A binder for this site faced a largely polar surface, where amides, hydroxyls and arginines had to be paid back for any water they gave up on binding. The target was prophage P1 protein 11, a phage transcription regulator from Listeria.

Target sequence, possibly a single domain: MNDHELIFERLYFLLRERNLTMNRLATLSGLRQSTLSSLEARPTGVPKADTIRLICQALEISVHEFLDFPPYNEVER

Starting minibinder, 92 residues: GLTAKERAKAAGDEAEAIMKEVLDAMEEKFEGRPDMLQRIDEINNEAMRKVVQIREEAEAAEEDGEAEEAIERYKEVVEDHKAKMGALLPYL

This is the structural model for those sequences.
Amino acid sequence: MNDHELIFERLYFLLRERNLTMNRLATLSGLRQSTLSSLEARPTGVPKADTIRLICQALEISVHEFLDFPPYNEVER
Amino acid sequence: GLTAKERAKAAGDEAEAIMKEVLDAMEEKFEGRPDMLQRIDEINNEAMRKVVQIREEAEAAEEDGEAEEAIERYKEVVEDHKAKMGALLPYL
Repeated sequence: MNDHELIFERLYFLLRERNLTMNRLATLSGLRQSTLSSLEARPTGVPKADTIRLICQALEISVHEFLDFPPYNEVER
Repeated sequence: GLTAKERAKAAGDEAEAIMKEVLDAMEEKFEGRPDMLQRIDEINNEAMRKVVQIREEAEAAEEDGEAEEAIERYKEVVEDHKAKMGALLPYL
């Protein structure tokens, strides 16, 4: 899976876990839902760090926790 | 005045704002009904995918007429969204 798929699958998992819709996430984060939908629709769309920070604030997790899954929690030599 | 692409962008922003007002009201009306909230979410996500597609096509347009077609297409998305949401009201 590419970075786009990995990041959005993680986001969907976290939303489902919290019973949140994309509209509710957009409201809580101060983002437009169309901003998130644009990134989702593009095969290489990945949120920038500031967007991830706003999402994480809305989800009440750290950016570290958001990215705490392979490959983002690993280092290859 | 505004260019065709600027008018198309403004129409898309307005369409999203209109639909968000409807969406927020529907989520409030159906608070505590997770099956209905899921249906509301699906209706809205479908509309957002159309908004994004229309916006991308309008931004890529080579001619003003193609960019201006977006304005009517956004109105159609808003009308469809409103109709689908309205169809849920009898279940209150």

The structures were computed, and the verdicts came from predictions about the interface rather than from measured affinities. Replacements were made in the binder, always on the running best.

## Design 1: D41N

Against the starting design, D41N was predicted to be about equivalent. The binder's Asp41, in helix 2, had rested against target Thr21, whereas asparagine found no lasting partner. That contact and the negative charge both seemed dispensable, and the replacement was not kept.

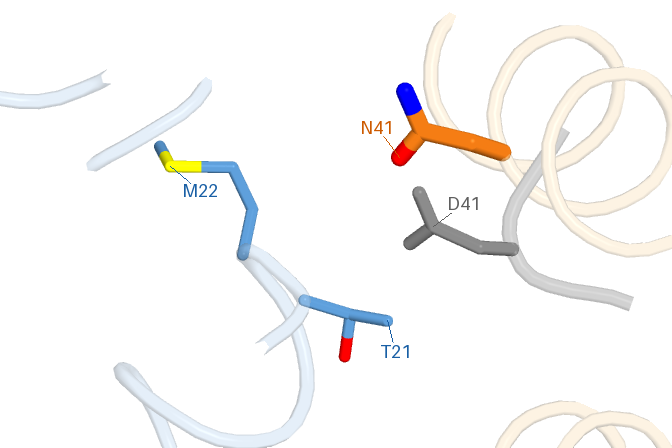
D41N near target Thr21 and Met22, with the old side chain gray, the new one orange and target residues blue. The close-ups each come from a single predicted structure, whose polar contacts are dashed; the text counts only contacts that most of the models share.

## Design 2: E56L

For E56L, the computed binding verdict was neutral. Leucine could not keep the salt bridge from Glu56, in helix 2, to target Arg42. The binder's Arg55 also lost its hydrogen bond to target Ser34, while Asp41 gained one to the backbone of target Met22. The salt bridge was apparently worth little or was offset, and the running best stood.

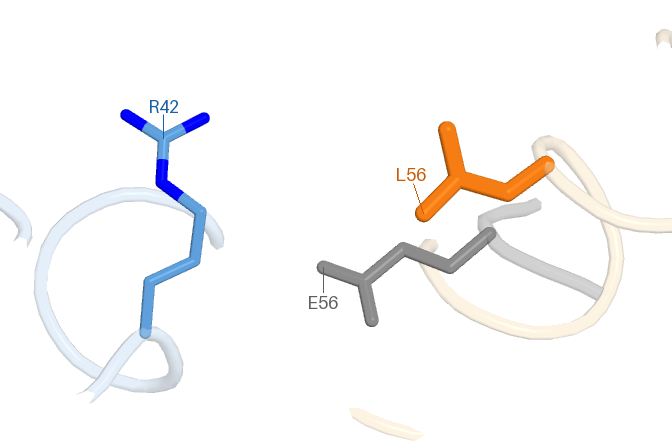
E56L beside target Arg42.

## Design 3: M48Q

M48Q sharply lowered predicted affinity. Met48, in helix 2, had lain against target Gln33, and with glutamine the binder could not be placed reliably. The two side chains are similar in length, so the likely cost was burying an amide where a nonpolar surface had served.

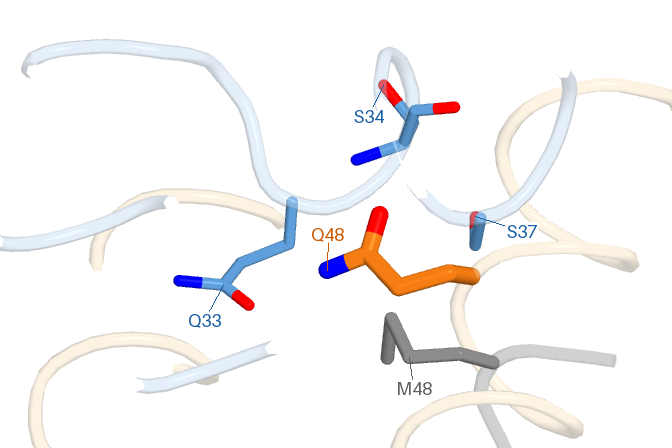
M48Q among target Gln33, Ser34 and Ser37.

## Design 4: M26A, D41N, A67L

Together, M26A, D41N and A67L were predicted to improve on the running best. Positions 26 (helix 1) and 67 (helix 3) had no persistent target contact before or after. Position 41 exchanged its contact with target Thr21 for a hydrogen bond to target Glu40, a partner better suited to an amide than to another acid. The binder's Asn44 and Met48 let go of target Gln33, and Arg55 of target Ser34.

D41N alone had been neutral, so the gain seemed to need at least one of the other replacements, perhaps through altered helix packing. All three were carried forward.

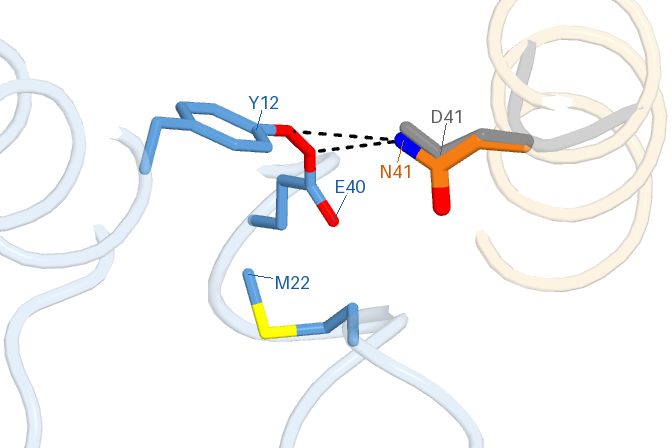
D41N with target Tyr12, Met22 and Glu40, the old binder laid onto the new pose.

## Design 5: L23F, D24A, N45R

Looking at L23F, D24A and N45R together, the predicted verdict was strongly unfavorable. In helix 1, Leu23 had touched target Asn23 and Asp24 had hydrogen-bonded to it. Asn45, in helix 2, had bonded to and leaned on target Glu40. No dependable complex emerged. Added bulk or the missing carboxylate could have been responsible, but no single replacement could be blamed.

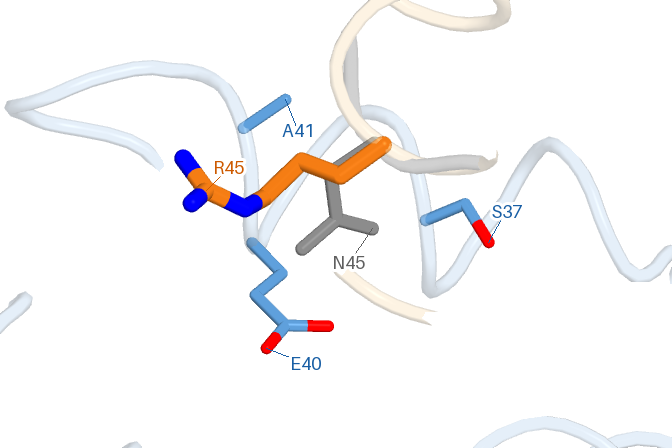
N45R near target Ser37, Glu40 and Ala41, the variant laid onto the earlier pose.

## Design 6: D24G

D24G greatly reduced expected affinity and left the binding mode uncertain. Glycine removed the carboxylate that had accepted a hydrogen bond from target Asn23, and it may also have loosened helix 1.

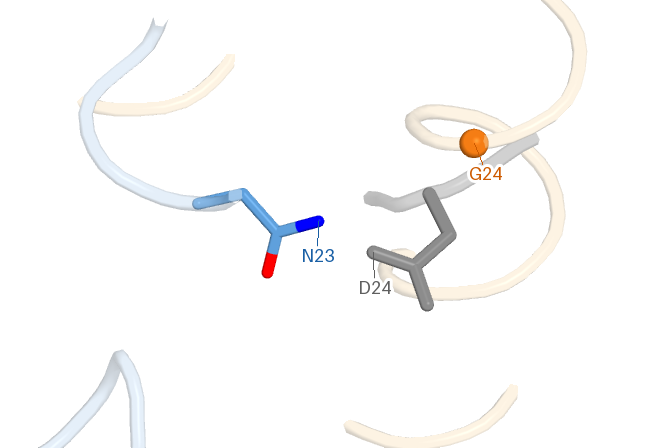
D24G opposite target Asn23.

## Design 7: E27P

E27P was modelled as far worse than the running best. Glu27, in helix 1, had both hydrogen-bonded to and nestled against target Thr21 and Asn23. Proline could not supply those bonds and tends to kink a helix, either of which might explain why no convincing pose was found.

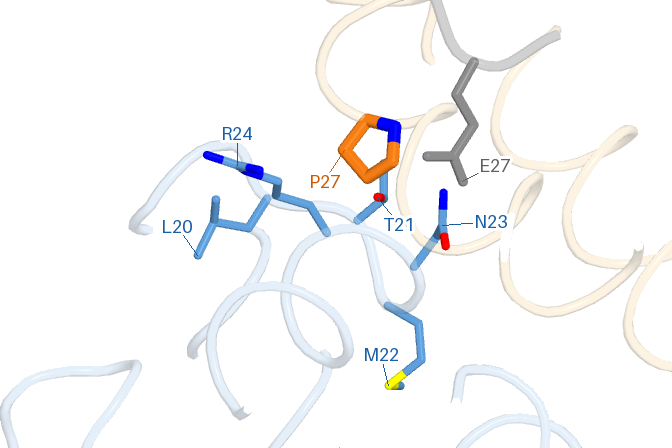
E27P facing target Leu20 through Arg24, the variant laid onto the earlier pose.

## Design 8: N44H

The computed verdict on N44H was heavily unfavorable. Asn44, in helix 2, had been hydrogen-bonded to target Ser37, and the histidine variant had no trustworthy placement. Histidine can also hydrogen-bond, but its larger ring may not have fitted the space.

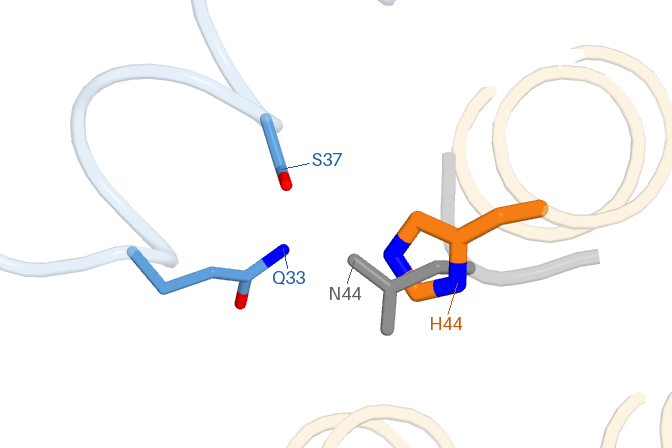
N44H near target Gln33 and Ser37.

## Design 9: D13N, E27D, L37Q

Combining D13N, E27D and L37Q cut predicted affinity steeply, and no credible complex formed. In helix 1, D13N removed the charge behind a salt bridge to target Arg32, and E27D shortened the side chain reaching target Thr21 and Asn23. Leu37, in helix 2, had made no regular contact. Lost charge and lost reach were both plausible causes, but neither was isolated.

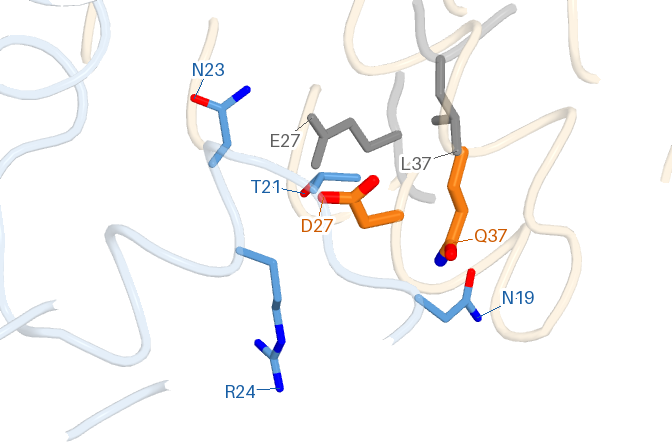
E27D and L37Q with target Asn19, Thr21, Asn23 and Arg24.

## Design 10: E27K

E27K fell far below the running best in the prediction, with its pose unresolved. Lysine offered a positive hydrogen-bond donor where glutamate had offered acceptors to target Thr21 and Asn23. Together with the proline result, this suggested that the carboxylate itself mattered.

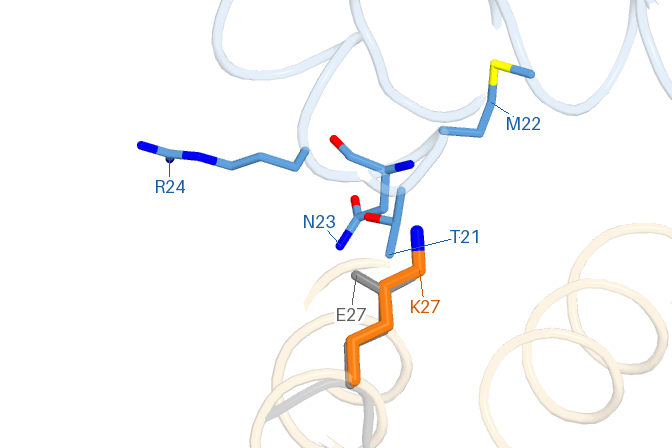
E27K facing target Thr21 through Arg24, the variant laid onto the earlier pose.

## Design 11: N41Y

For N41Y, the modelled verdict was very unfavorable. Asn41, in helix 2, had been bonded to target Glu40, and with tyrosine the binder found no reliable seat. Aspartate and asparagine had both been tolerated here, which pointed to size as the problem.

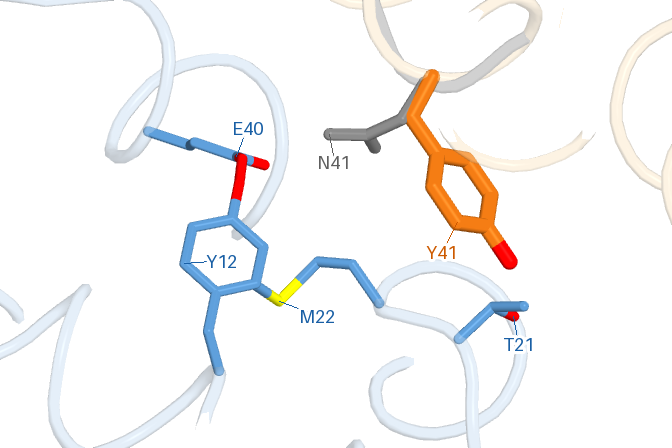
N41Y among target Tyr12, Thr21, Met22 and Glu40, the variant laid onto the earlier pose.

## Design 12: D24T

D24T brought a large drop in predicted affinity, and the pose was again doubtful. Threonine's hydroxyl apparently could not stand in for the carboxylate bonded to target Asn23. Like glycine, threonine is also an indifferent helix former, so a weakened helix 1 remained a possible cause.

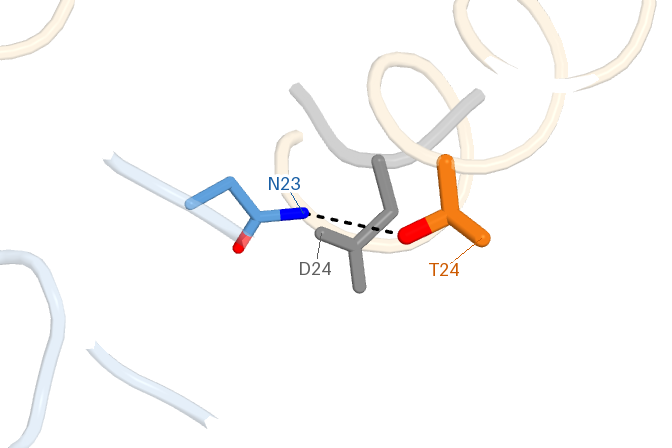
D24T opposite target Asn23.

## Design 13: R55M

R55M was predicted to be better than the running best. Arg55, in helix 2, had sat close to target Arg32, like charge against like. Methionine only grazed target Ser34, so relief of repulsion was the likelier benefit.

The pose shifted. Glu16 gained a hydrogen bond to the backbone of target Gln33, Asn44 bonded to that residue again, and Asn41 settled against target Thr21. Meanwhile Asp24 lost its bond to target Asn23, and Glu27 left target Thr21. R55M was carried forward.

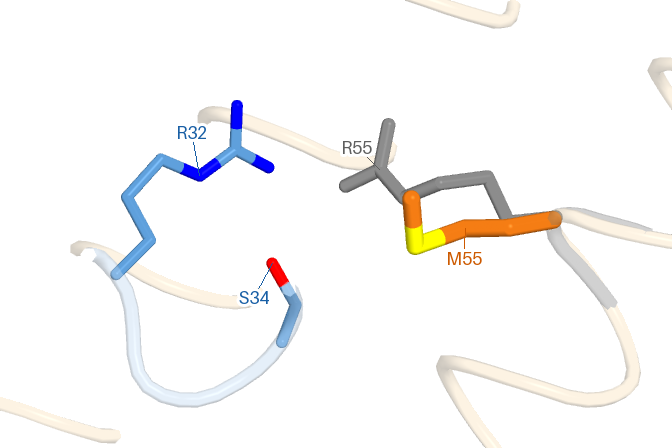
R55M near target Arg32 and Ser34, the old binder laid onto the new pose.

## Design 14: N44Q

The predicted verdict on N44Q was strongly unfavorable. In helix 2, glutamine kept asparagine's hydrogen bond to target Gln33 and added close packing against it, while Asp24 regained its bond to target Asn23. These contacts did not explain the loss, though histidine had also fared badly here, hinting at a size limit.

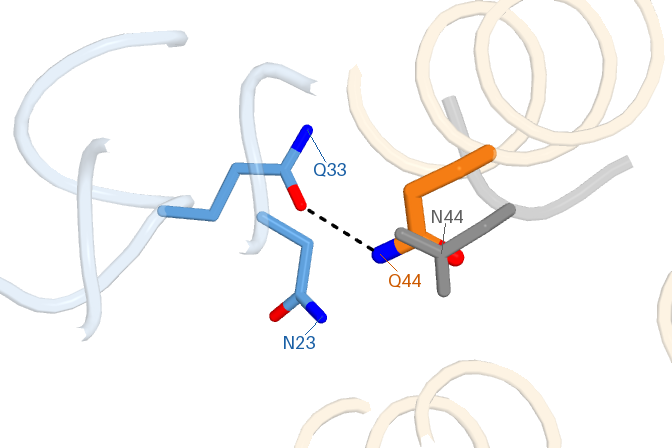
N44Q with target Asn23 and Gln33.

## Design 15: K20R

K20R markedly lowered computed affinity, leaving no well-supported pose. Lys20, in helix 1, had donated hydrogen bonds to target Asn23 and Thr27. Arginine preserved the charge, but its broad, flat guanidinium probably could not occupy the spot that suited a compact ammonium group.

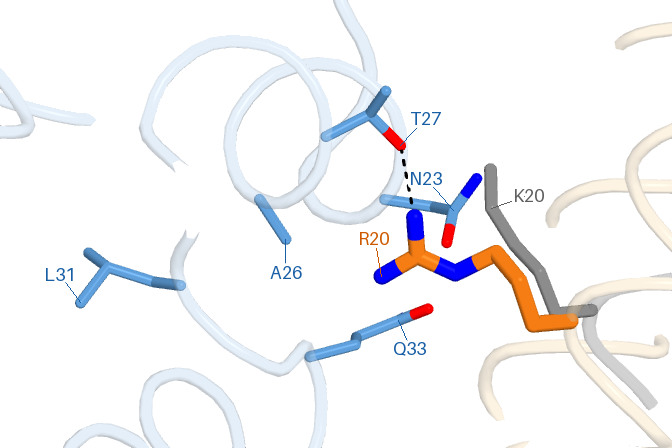
K20R among target Asn23, Ala26, Thr27, Leu31 and Gln33.

## Design 16: K20S, N45L, M48S

K20S, N45L and M48S together were modelled as far worse, with no dependable binding mode. Serine was presumably too short for Lys20's bonds to target Asn23 and Thr27. In helix 2, leucine could not repeat Asn45's hydrogen bond to target Gln33, and serine removed Met48's cover over target Gln33 and Ser34. Their separate costs were unknown.

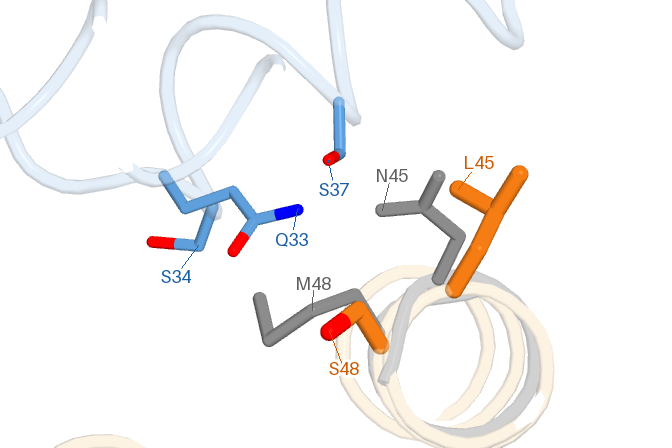
N45L and M48S near target Gln33, Ser34 and Ser37, the variant laid onto the earlier pose.

## Design 17: L23S

For L23S, the computed verdict was strongly favorable. In helix 1, serine still touched target Asn23, as leucine had. Asp24 recovered its hydrogen bond to that asparagine, and Glu27 again bonded to and rested on target Thr21. The smaller, more polar side chain probably let these neighbors approach the target more closely. L23S was kept.

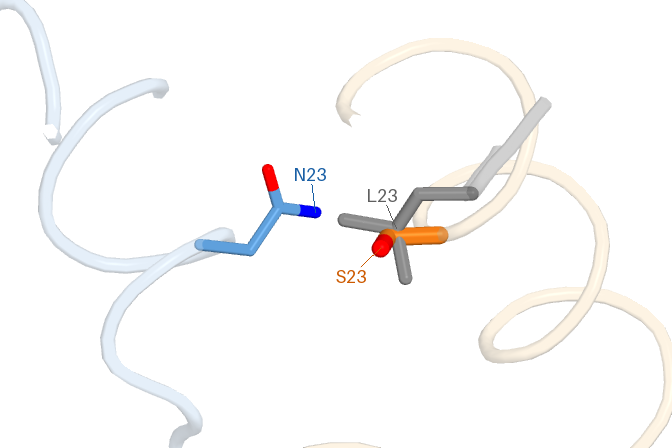
L23S against target Asn23.

Design 17 was the overall best, carrying L23S, M26A, D41N, R55M and A67L. It was predicted to bind far better than the start, with a confidently modelled interface.

Final sequence: GLTAKERAKAAGDEAEAIMKEVSDAAEEKFEGRPDMLQRINEINNEAMRKVVQIMEEAEAAEEDGELEEAIERYKEVVEDHKAKMGALLPYL

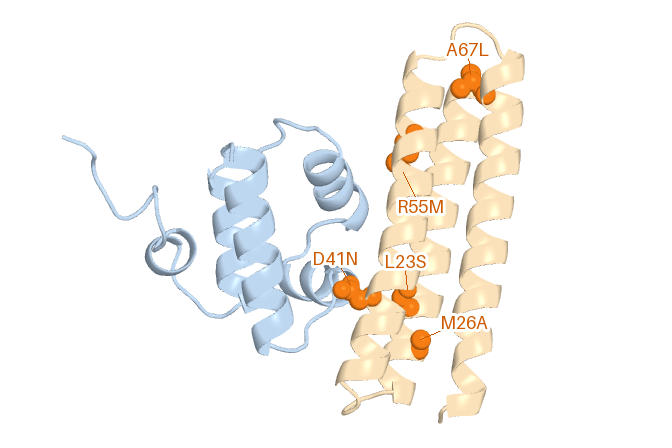
The final complex, with the target pale blue, the binder pale orange and side chains that differed from the start as orange spheres.

On helix 1, the predictions favored a close polar fit around target Thr21, Asn23 and Thr27: lysine at binder position 20, a small serine at 23, aspartate at 24 and glutamate at 27. The binder's Asp13 and Glu16 paired with target Arg32, though neither was tested alone. On helix 2, they favored compact asparagines at 41 and 44, methionine at 48 over target Gln33 and Ser34, and an uncharged methionine at 55. Asn45 and Val52 added contacts whose individual worth was untested.

The predictions argued against a positive charge at 55 beside target Arg32, larger side chains at 41 or 44, a polar residue at 48, and loss of the acids at 24 or 27. Even conservative replacements such as K20R and N44Q were predicted to be costly, so length and shape appeared to matter as much as chemical class.